Reading mutations in a minibinder against a YwqK family antitoxin

The target is a YwqK family antitoxin from a Myxococcota toxin-antitoxin system, possibly just one domain of it: MPIALRIDVLASLVAAASLSAACAGDPPPPPVAASPTAAKEGAPPEENHWGPQSPQPKWFEEKVPCPEGAKLVGQLPPKGNVVECVDPMGHPNGLSSVWFPNGHEGTMTEYKNGTRHGRWMHWLHNHVLVEGTFKEGRRDGDWKYWFDDVTGFDLDARYNRAYNQNNYVVEHYNNGLLVKTTHFKDGKPVD

The starting design is a helical minibinder of 87 residues: MLKILKSREFWKMVDQQAGALEAFFMALEWFAEDLKELKKEGKGLDPEEAFKAFLELFNEVLKYRGLDEEFDEDKMKKAFMKVYKRL

Modelled complex:
Amino acid sequence: MPIALRIDVLASLVAAASLSAACAGDPPPPPVAASPTAAKEGAPPEENHWGPQSPQPKWFEEKVPCPEGAKLVGQLPPKGNVVECVDPMGHPNGLSSVWFPNGHEGTMTEYKNGTRHGRWMHWLHNHVLVEGTFKEGRRDGDWKYWFDDVTGFDLDARYNRAYNQNNYVVEHYNNGLLVKTTHFKDGKPVD
Amino acid sequence: MLKILKSREFWKMVDQQAGALEAFFMALEWFAEDLKELKKEGKGLDPEEAFKAFLELFNEVLKYRGLDEEFDEDKMKKAFMKVYKRL
Repeated sequence: MPIALRIDVLASLVAAASLSAACAGDPPPPPVAASPTAAKEGAPPEENHWGPQSPQPKWFEEKVPCPEGAKLVGQLPPKGNVVECVDPMGHPNGLSSVWFPNGHEGTMTEYKNGTRHGRWMHWLHNHVLVEGTFKEGRRDGDWKYWFDDVTGFDLDARYNRAYNQNNYVVEHYNNGLLVKTTHFKDGKPVD
Repeated sequence: MLKILKSREFWKMVDQQAGALEAFFMALEWFAEDLKELKKEGKGLDPEEAFKAFLELFNEVLKYRGLDEEFDEDKMKKAFMKVYKRL
């Protein structure tokens, strides 16, 4: 089946715009009290099929949210969808958070001098989907995935394994190389 | 769909993805929100049209990231339809 490459022109336009827009400039307004995106009750999700409903750390509300030489830019939902630390050239240095348009948690990425280095978290439907660490742009250490098969798209496998906080996969990486995989069911290793 | 491709936030999130599978689920959530809004406006796409549009979006994501992974279209469609049914 041929891949639809008819939108190459649009992709080129969007990619160029994405790369050229460094968010440097005016200090952000004080953060508005974040939408209640934090999991309050710990109640099990109705669908019960993704990781914990654990909001990201409110790193952007800390007294010193950015490393030396970087400053906090952007706005929280609903006024914006990106808050990040940038250096004077506008390159990411420190944490960067991006939300979906509806205000749901998206990604939290740590950068060092423009390269992913440190914490990484990704959410789907306000549940943690993946969390791990980058080192110099490569996966490093334990990566926790709340889905069974990182190469598969079978949502039934997610349901059959009860994609909840106790069903997940841990992959251990050393400098981008996967060296061990452990599957967990009901909080216990099964391999 | 065209709106997603012009979103700086979308492409920033794309750039942050660890790999193709994570990018698939990220793109699916972006697309599902747009489709939900279209349905509220009476402009929803039927399931086959919606899946084709999603594949075009996901292929652009893979191209932007330089990801060469091959995905089983039937598995992608199955995953997509489970999300579509809940819209």

The site is a set of strands and their neighboring loops. The binder's second helix lies across target Val82, Val98 and Thr107, and the loop after it approaches target Arg116, Trp120 and Trp143. The third helix runs past target Phe153, Leu129 and Phe100. All structures and outcomes here come from a prediction model, and real binding may differ.

Each mutant is built on and compared with the reference, meaning the best design so far. Mutations always refer to the binder.

What happens with Trp11Val, in the second helix? Predicted binding is much weaker. Binder Trp11 has no lasting contact with the target, yet with valine the model cannot place the binder reliably. Interface contacts do not explain this, though the large ring may support the binder's own fold.

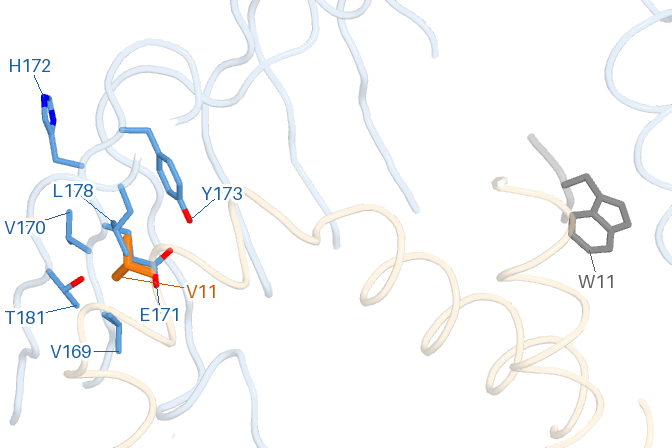
Trp11Val laid onto the earlier design's pose near target Val170, His172 and Tyr173, with the old side chain gray, the new one orange and target residues blue. The close-ups each come from a single predicted structure, whose polar contacts are dashed; the description keeps to bonds found in a majority of the models.

How does Leu21Glu, early in the third helix, compare? It ranks about level with the reference. The leucine rests against target Phe147 and Phe153, whereas glutamate forms a salt bridge with target Arg158. The binder moves somewhat, bringing its Phe25 against target Leu155. These gains may offset the lost hydrophobic contact, but the reference stays.

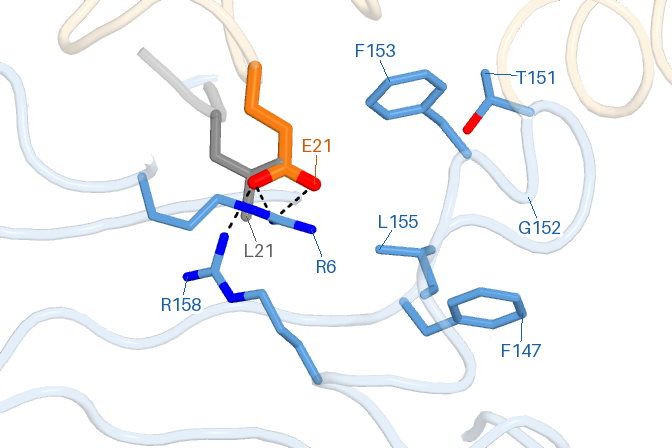
Leu21Glu with target Phe147, Phe153, Leu155 and Arg158.

What does Gly19Ala do to the loop between the second and third helices? This mutant is expected to be a far weaker binder. The glycine only grazes target Arg139, and alanine leaves the binding mode uncertain. Glycine can adopt backbone angles that strain other residues, so the turn may depend on that freedom.

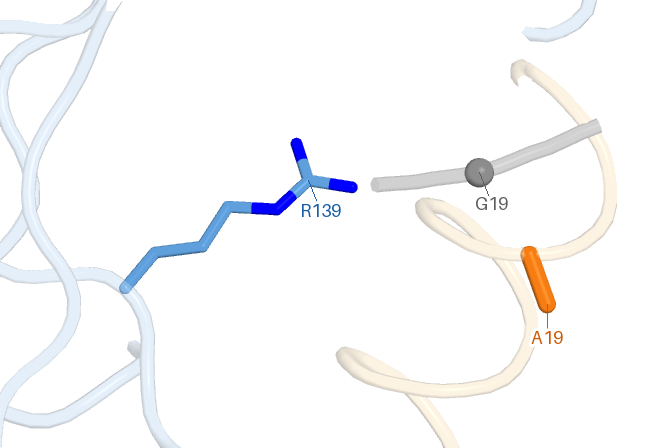
Gly19Ala beside target Arg139.

What is the effect of Arg65Gln, in the fourth helix? It is inferior by the score. Binder Arg65 sits near target Arg116, another positive charge, while glutamine makes no persistent target contact. As the binder settles, its Glu22 reaches target Val130 and its Gln16 loses contact with target Thr109. Whatever is gained by removing the repulsion seems to be outweighed elsewhere.

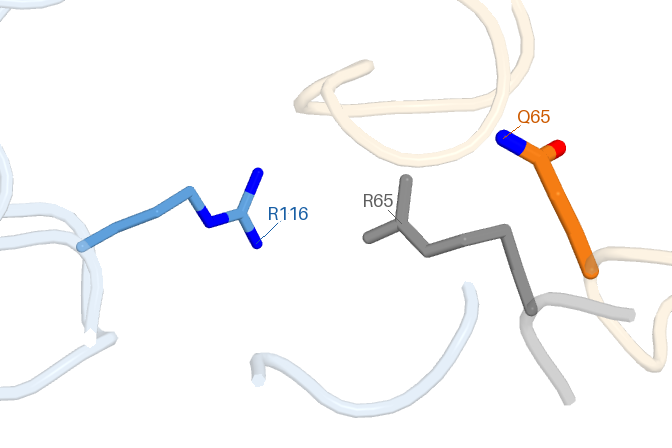
Arg65Gln and target Arg116.

How does Leu57Lys, in the same helix, fare? It ranks far lower. Binder Leu57 is not a regular part of the interface, but with lysine no dependable complex emerges. A plausible reading is that the leucine helps hold the helices together, a job poorly suited to a charged side chain.

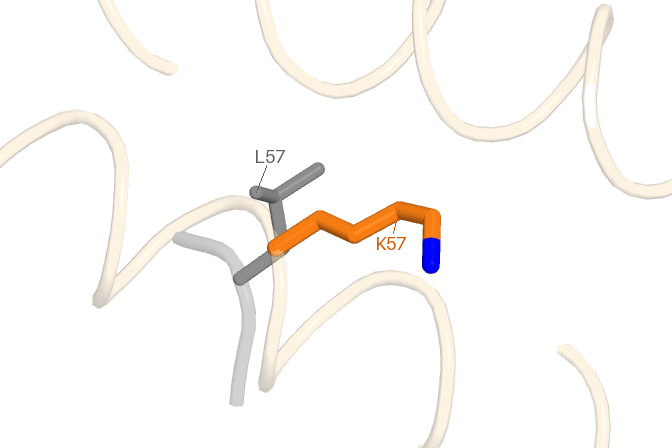
Leu57Lys laid onto the earlier design's pose, with no target residue near enough to draw.

What comes of combining Glu9Lys/Leu21Ala/Glu56Asp? Predicted binding falls sharply. In the reference, binder Glu9 leans on target Val82, binder Leu21 meets target Phe147 and Phe153, and binder Glu56 brushes target Ile7. The mutant has no trustworthy placement. It reverses a charge and shortens two side chains at once, so the blame cannot be assigned.

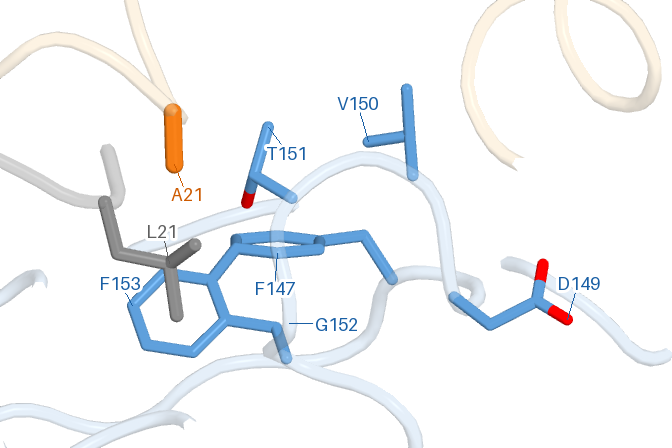
Leu21Ala with target Phe147, Val150, Thr151 and Phe153.

Where does Asp15Gln/Glu29Leu/Ala79Phe rank? It comes out far below the reference. Binder position 15 stays at the fringe of target Arg116. Leucine at 29 keeps the glutamate's contacts with target Phe100 and Leu124 but loses target His125, including a hydrogen bond to its backbone. Phenylalanine at 79 meets target Leu155, where alanine met Phe153, and binder Met13 slips off target Gly106. The missing hydrogen bond or the added bulk could be responsible, but neither is tested alone.

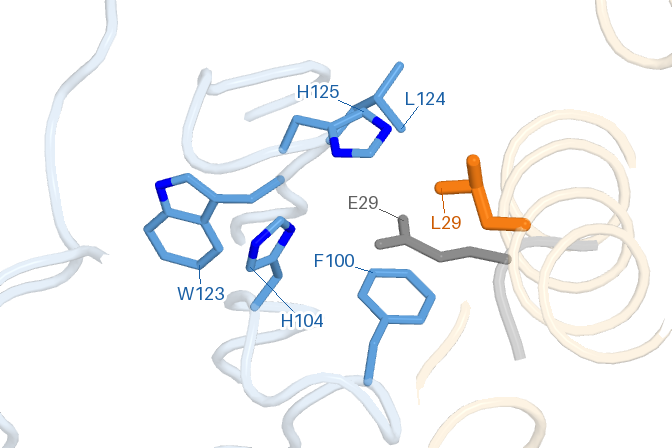
Glu29Leu with target Phe100, Leu124 and His125.

What follows from Ala18Glu, in the loop after the second helix? The mutant is greatly inferior by the score. The alanine nestles against target Trp120 and Trp143, and there is a backbone hydrogen bond with target Arg139. With glutamate the model finds no convincing arrangement. Despite the nearby arginine, this aromatic recess probably accommodates a longer, charged side chain badly.

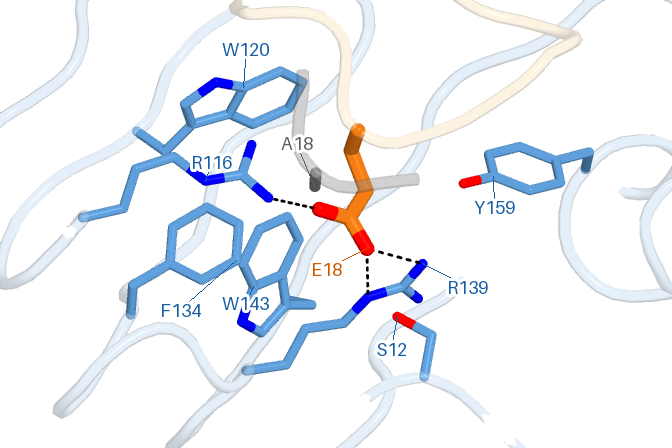
Ala18Glu among target Trp120, Phe134, Arg139 and Trp143.

How does Gln16Glu/Phe25Tyr/Tyr64Asp perform? A much weaker binder is expected. In the reference, binder Gln16 hydrogen-bonds to target Ser96, Thr107 and Tyr111, with backbone bonds to Arg116 and Trp120. Binder Phe25 lies against target Leu129, and binder Tyr64 skims target Ser18. The mutant cannot be positioned with confidence. Glutamate lacks the hydrogen bond donor of glutamine's amide and could upset that network, although the other two mutations may matter as much.

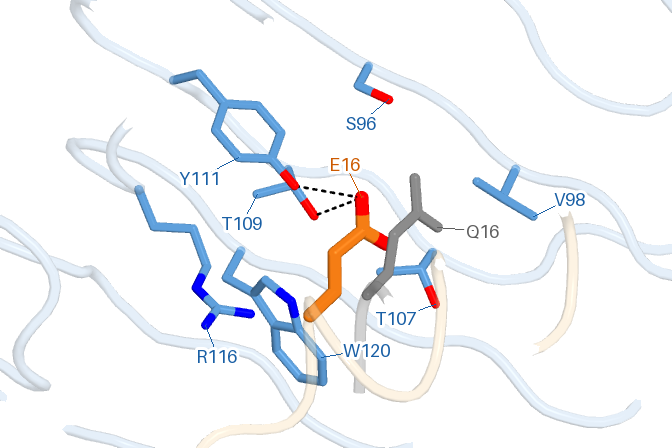
Gln16Glu with target Ser96, Thr107, Thr109, Tyr111, Arg116 and Trp120.

What about Gln17Trp, at the start of the loop? Predicted binding is far weaker. The glutamine is tied to target Arg116 through a backbone hydrogen bond, and with tryptophan the complex becomes uncertain. The rigid double ring may be too bulky for the space beside target Trp120 and His122.

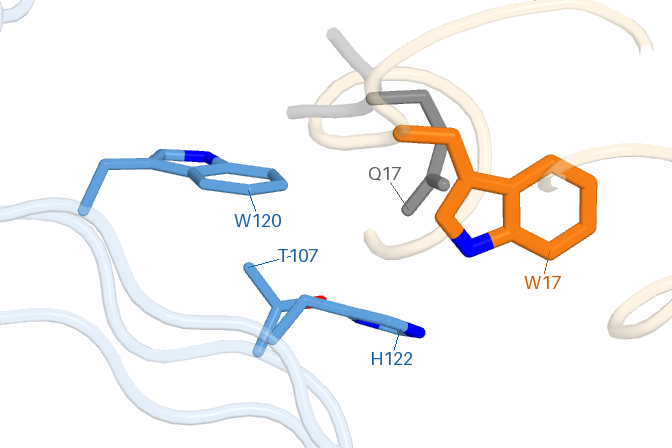
Gln17Trp near target Thr107, Trp120 and His122.

What does Ala20Pro do at the start of the third helix? It ranks higher and becomes the reference. Neither residue holds a contact with the target, but the binder repositions. Its Leu21 gains target Leu155 and Tyr159, and its Lys82 hydrogen-bonds to the backbone of target Asp149. Proline often suits the first turn of a helix, and it may act here by setting the backbone so that neighbors fit better.

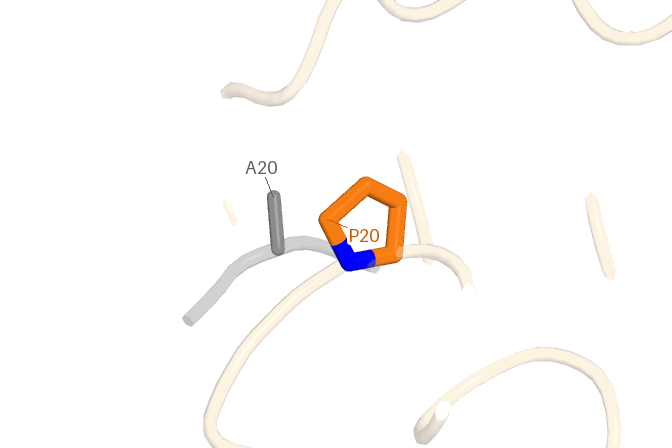
Ala20Pro, with no target residue within drawing range.

With Pro20 in place, how does Ala18Pro compare? It is superior by the score, so both prolines are carried forward. Proline keeps the contacts with target Trp120 and Trp143, adds Phe134, and rests against Arg139 in place of the earlier backbone hydrogen bond. Binder Lys82 gains target Thr151, while binder Glu22 and Met26 lose target Trp120 and Phe100, respectively. Unlike glutamate, a compact nonpolar ring appears to match this aromatic recess, and it may also stiffen the loop.

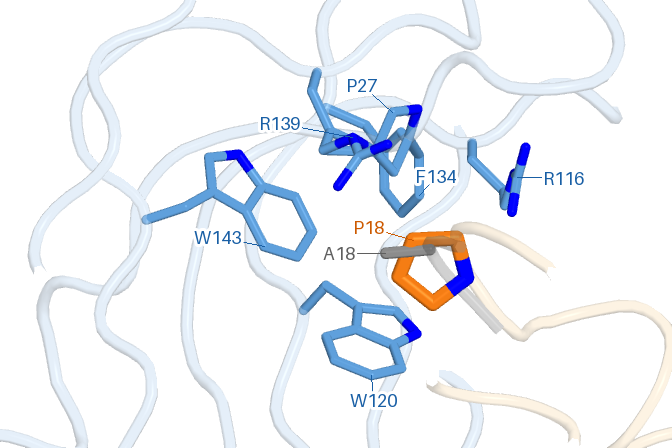
Ala18Pro among target Trp120, Phe134, Arg139 and Trp143.

What is the result of Leu21Glu/Trp30Tyr/Arg65Met? Predicted binding is weaker. Binder Leu21 now lies against target Phe153, Leu155 and Tyr159, whereas glutamate only brushes Ile7 and Asp154, without its earlier salt bridge. Tyrosine at 30 keeps target Phe100 and Pro101, and methionine at 65 has no stable target partner. Binder Gln16 swaps a hydrogen bond from target Tyr111 to Thr109, and binder Glu9 and Glu33 lose contacts. Leu21 may be more valuable than before, but replacing Arg65 has already proved costly alone, so the cause remains open.

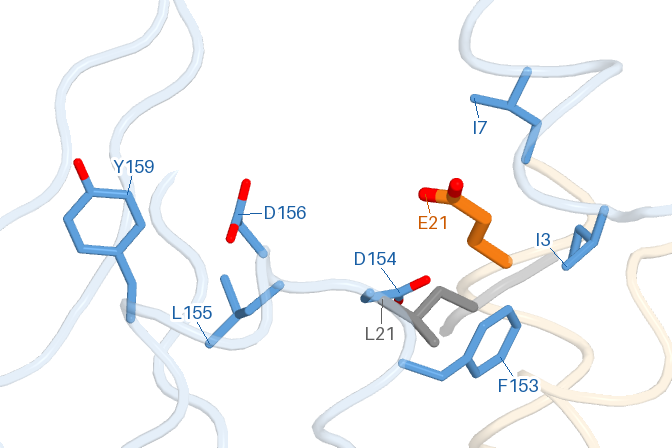
Leu21Glu with target Ile7, Phe153, Asp154, Leu155 and Tyr159.

How does Asp15Glu/Gln17Val/Lys75Tyr turn out? Predicted binding is essentially unchanged, and the mutations are not kept. Binder position 15 remains marginal. Valine at 17 retains the backbone bond to target Arg116 and touches Trp120, giving up the hydrogen bond that glutamine now makes with Thr107. Tyrosine at 75 loses the lysine's salt bridge and backbone hydrogen bond with target Asp154. Binder Gln16 gains bonds to target Thr107 and Thr109, while binder Leu21 leaves target Phe153 and Leu155. The gains and losses may cancel.

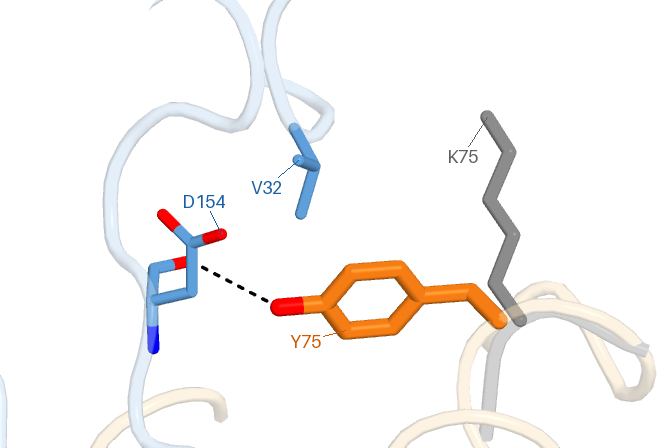
Lys75Tyr with target Val32 and Asp154, the old binder laid onto the new pose.

What does the model make of Met13His/Phe24Leu/Tyr64Trp? It ranks much lower, and the binder docks in a different way. Histidine at 13 keeps target Val98, Phe100 and Gly106 and hydrogen-bonds to Thr107, but loses Trp99. Binder position 24 moves from target Leu155 to Val14, and position 64 loses a faint touch on target Leu10. A flexible, nonpolar methionine may fit this surface better, but with three mutations and a new orientation that is only a guess.

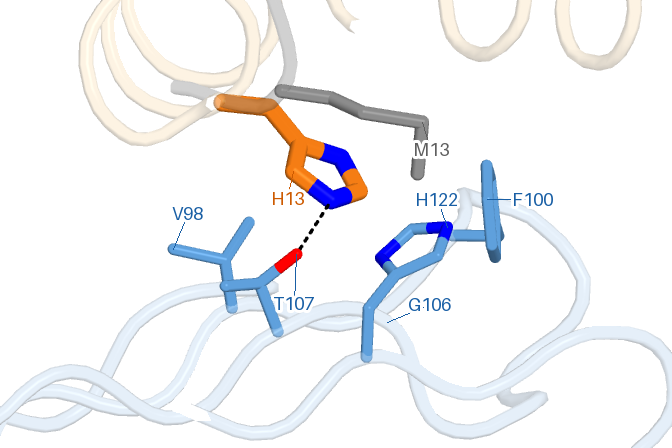
Met13His with target Val98, Phe100, Gly106 and Thr107, the old binder laid onto the new pose.

What effect has Ile4His, in the first helix? The score hardly changes, and the reference stands. Neither side chain engages the target. With some movement, binder Val83 gains target Val150, binder Met13 loses target Trp99, and binder Leu21 and Phe25 lose target Phe153. The position seems tolerant of this more polar residue.

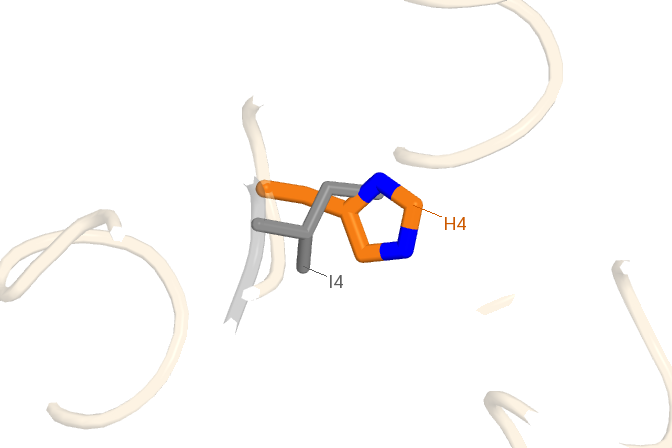
Ile4His, with no target residue close enough to show.

How does Gln17Met/Asp68Pro/Phe71Leu measure up? It is expected to be a stronger binder, and all three mutations enter the reference. Methionine at 17 gives up the hydrogen bond to target Thr107, keeps the backbone bond to Arg116 and lies against Trp120 and His122. In the loop after the fourth helix, position 68 stays clear of the target and position 71 loses target Leu155. Binder Gln16 gains a hydrogen bond to target Thr109, while binder Lys82 leaves target Thr151. Methionine can plausibly bend into a space that tryptophan cannot, but the gain could also come from reshaping the other loop.

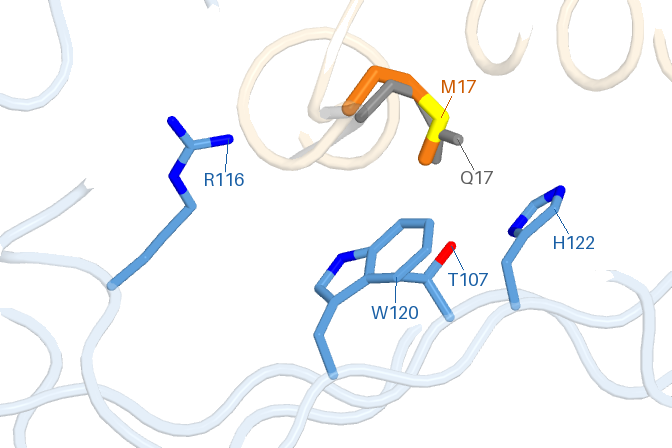
Gln17Met with target Thr107, Arg116, Trp120 and His122.

What does Leu5Val, in the first helix, change? It ranks about the same and is not retained. Neither residue keeps contact with the target, and the one gain is elsewhere, between binder Lys75 and target Asp154. A smaller nonpolar side chain appears to serve equally well here.

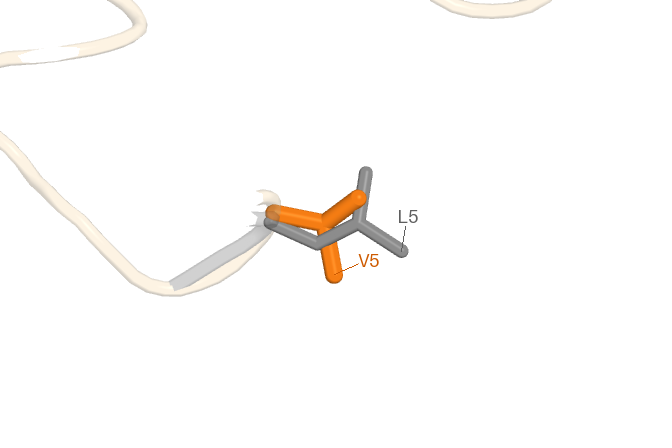
Leu5Val, the old binder laid onto the new pose, with no target residue near enough to draw.

The best design overall carries Gln17Met/Ala18Pro/Ala20Pro/Asp68Pro/Phe71Leu. It ranks far above the start, and its interface is predicted with confidence.

Its sequence is: MLKILKSREFWKMVDQMPGPLEAFFMALEWFAEDLKELKKEGKGLDPEEAFKAFLELFNEVLKYRGLPEELDEDKMKKAFMKVYKRL

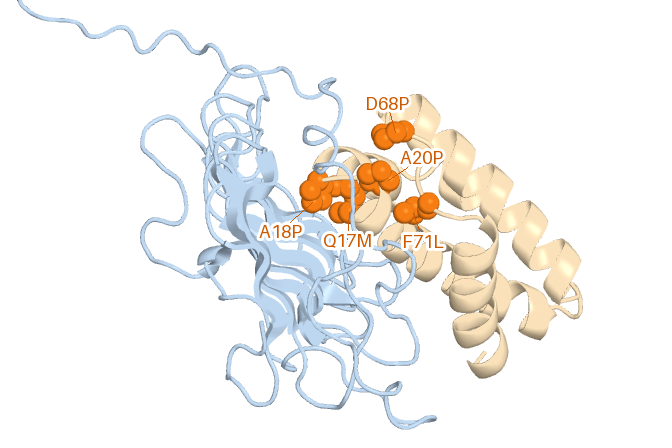
The whole final complex, with the target pale blue, the binder pale orange and the side chains that differ from the start as orange spheres.

For this target, the predictions favor a compact, well-defined loop seated against the aromatic residues around target Trp120. The clearest evidence is for proline at binder position 18, against target Trp120, Phe134 and Trp143, and proline at 20 to start the next helix, with glycine kept between them. Methionine at 17 fits beside target Trp120 and His122, though it is tested only alongside other mutations.

The favored design also keeps contacts whose individual worth is less certain. Binder Gln16 offers an amide to target Ser96, Thr109 and Tyr111, and binder Lys12 pairs with target Glu84. Nonpolar binder residues cover the rest: Met13 and Trp30 flank target Phe100, while Leu21, Phe24 and Phe25 gather around target Leu155 and its neighbors. Binder Glu22 reaches target Arg139 and Tyr145, Glu29 lies against target Phe100 and Leu124, and Glu33 hydrogen-bonds to target Asn102.

The predictions disfavor tryptophan at binder position 17, glutamate at 18 and alanine at 19. They also favor leaving binder Trp11 and Leu57 in place although neither holds the target, and keeping binder Arg65 despite the like charge it faces.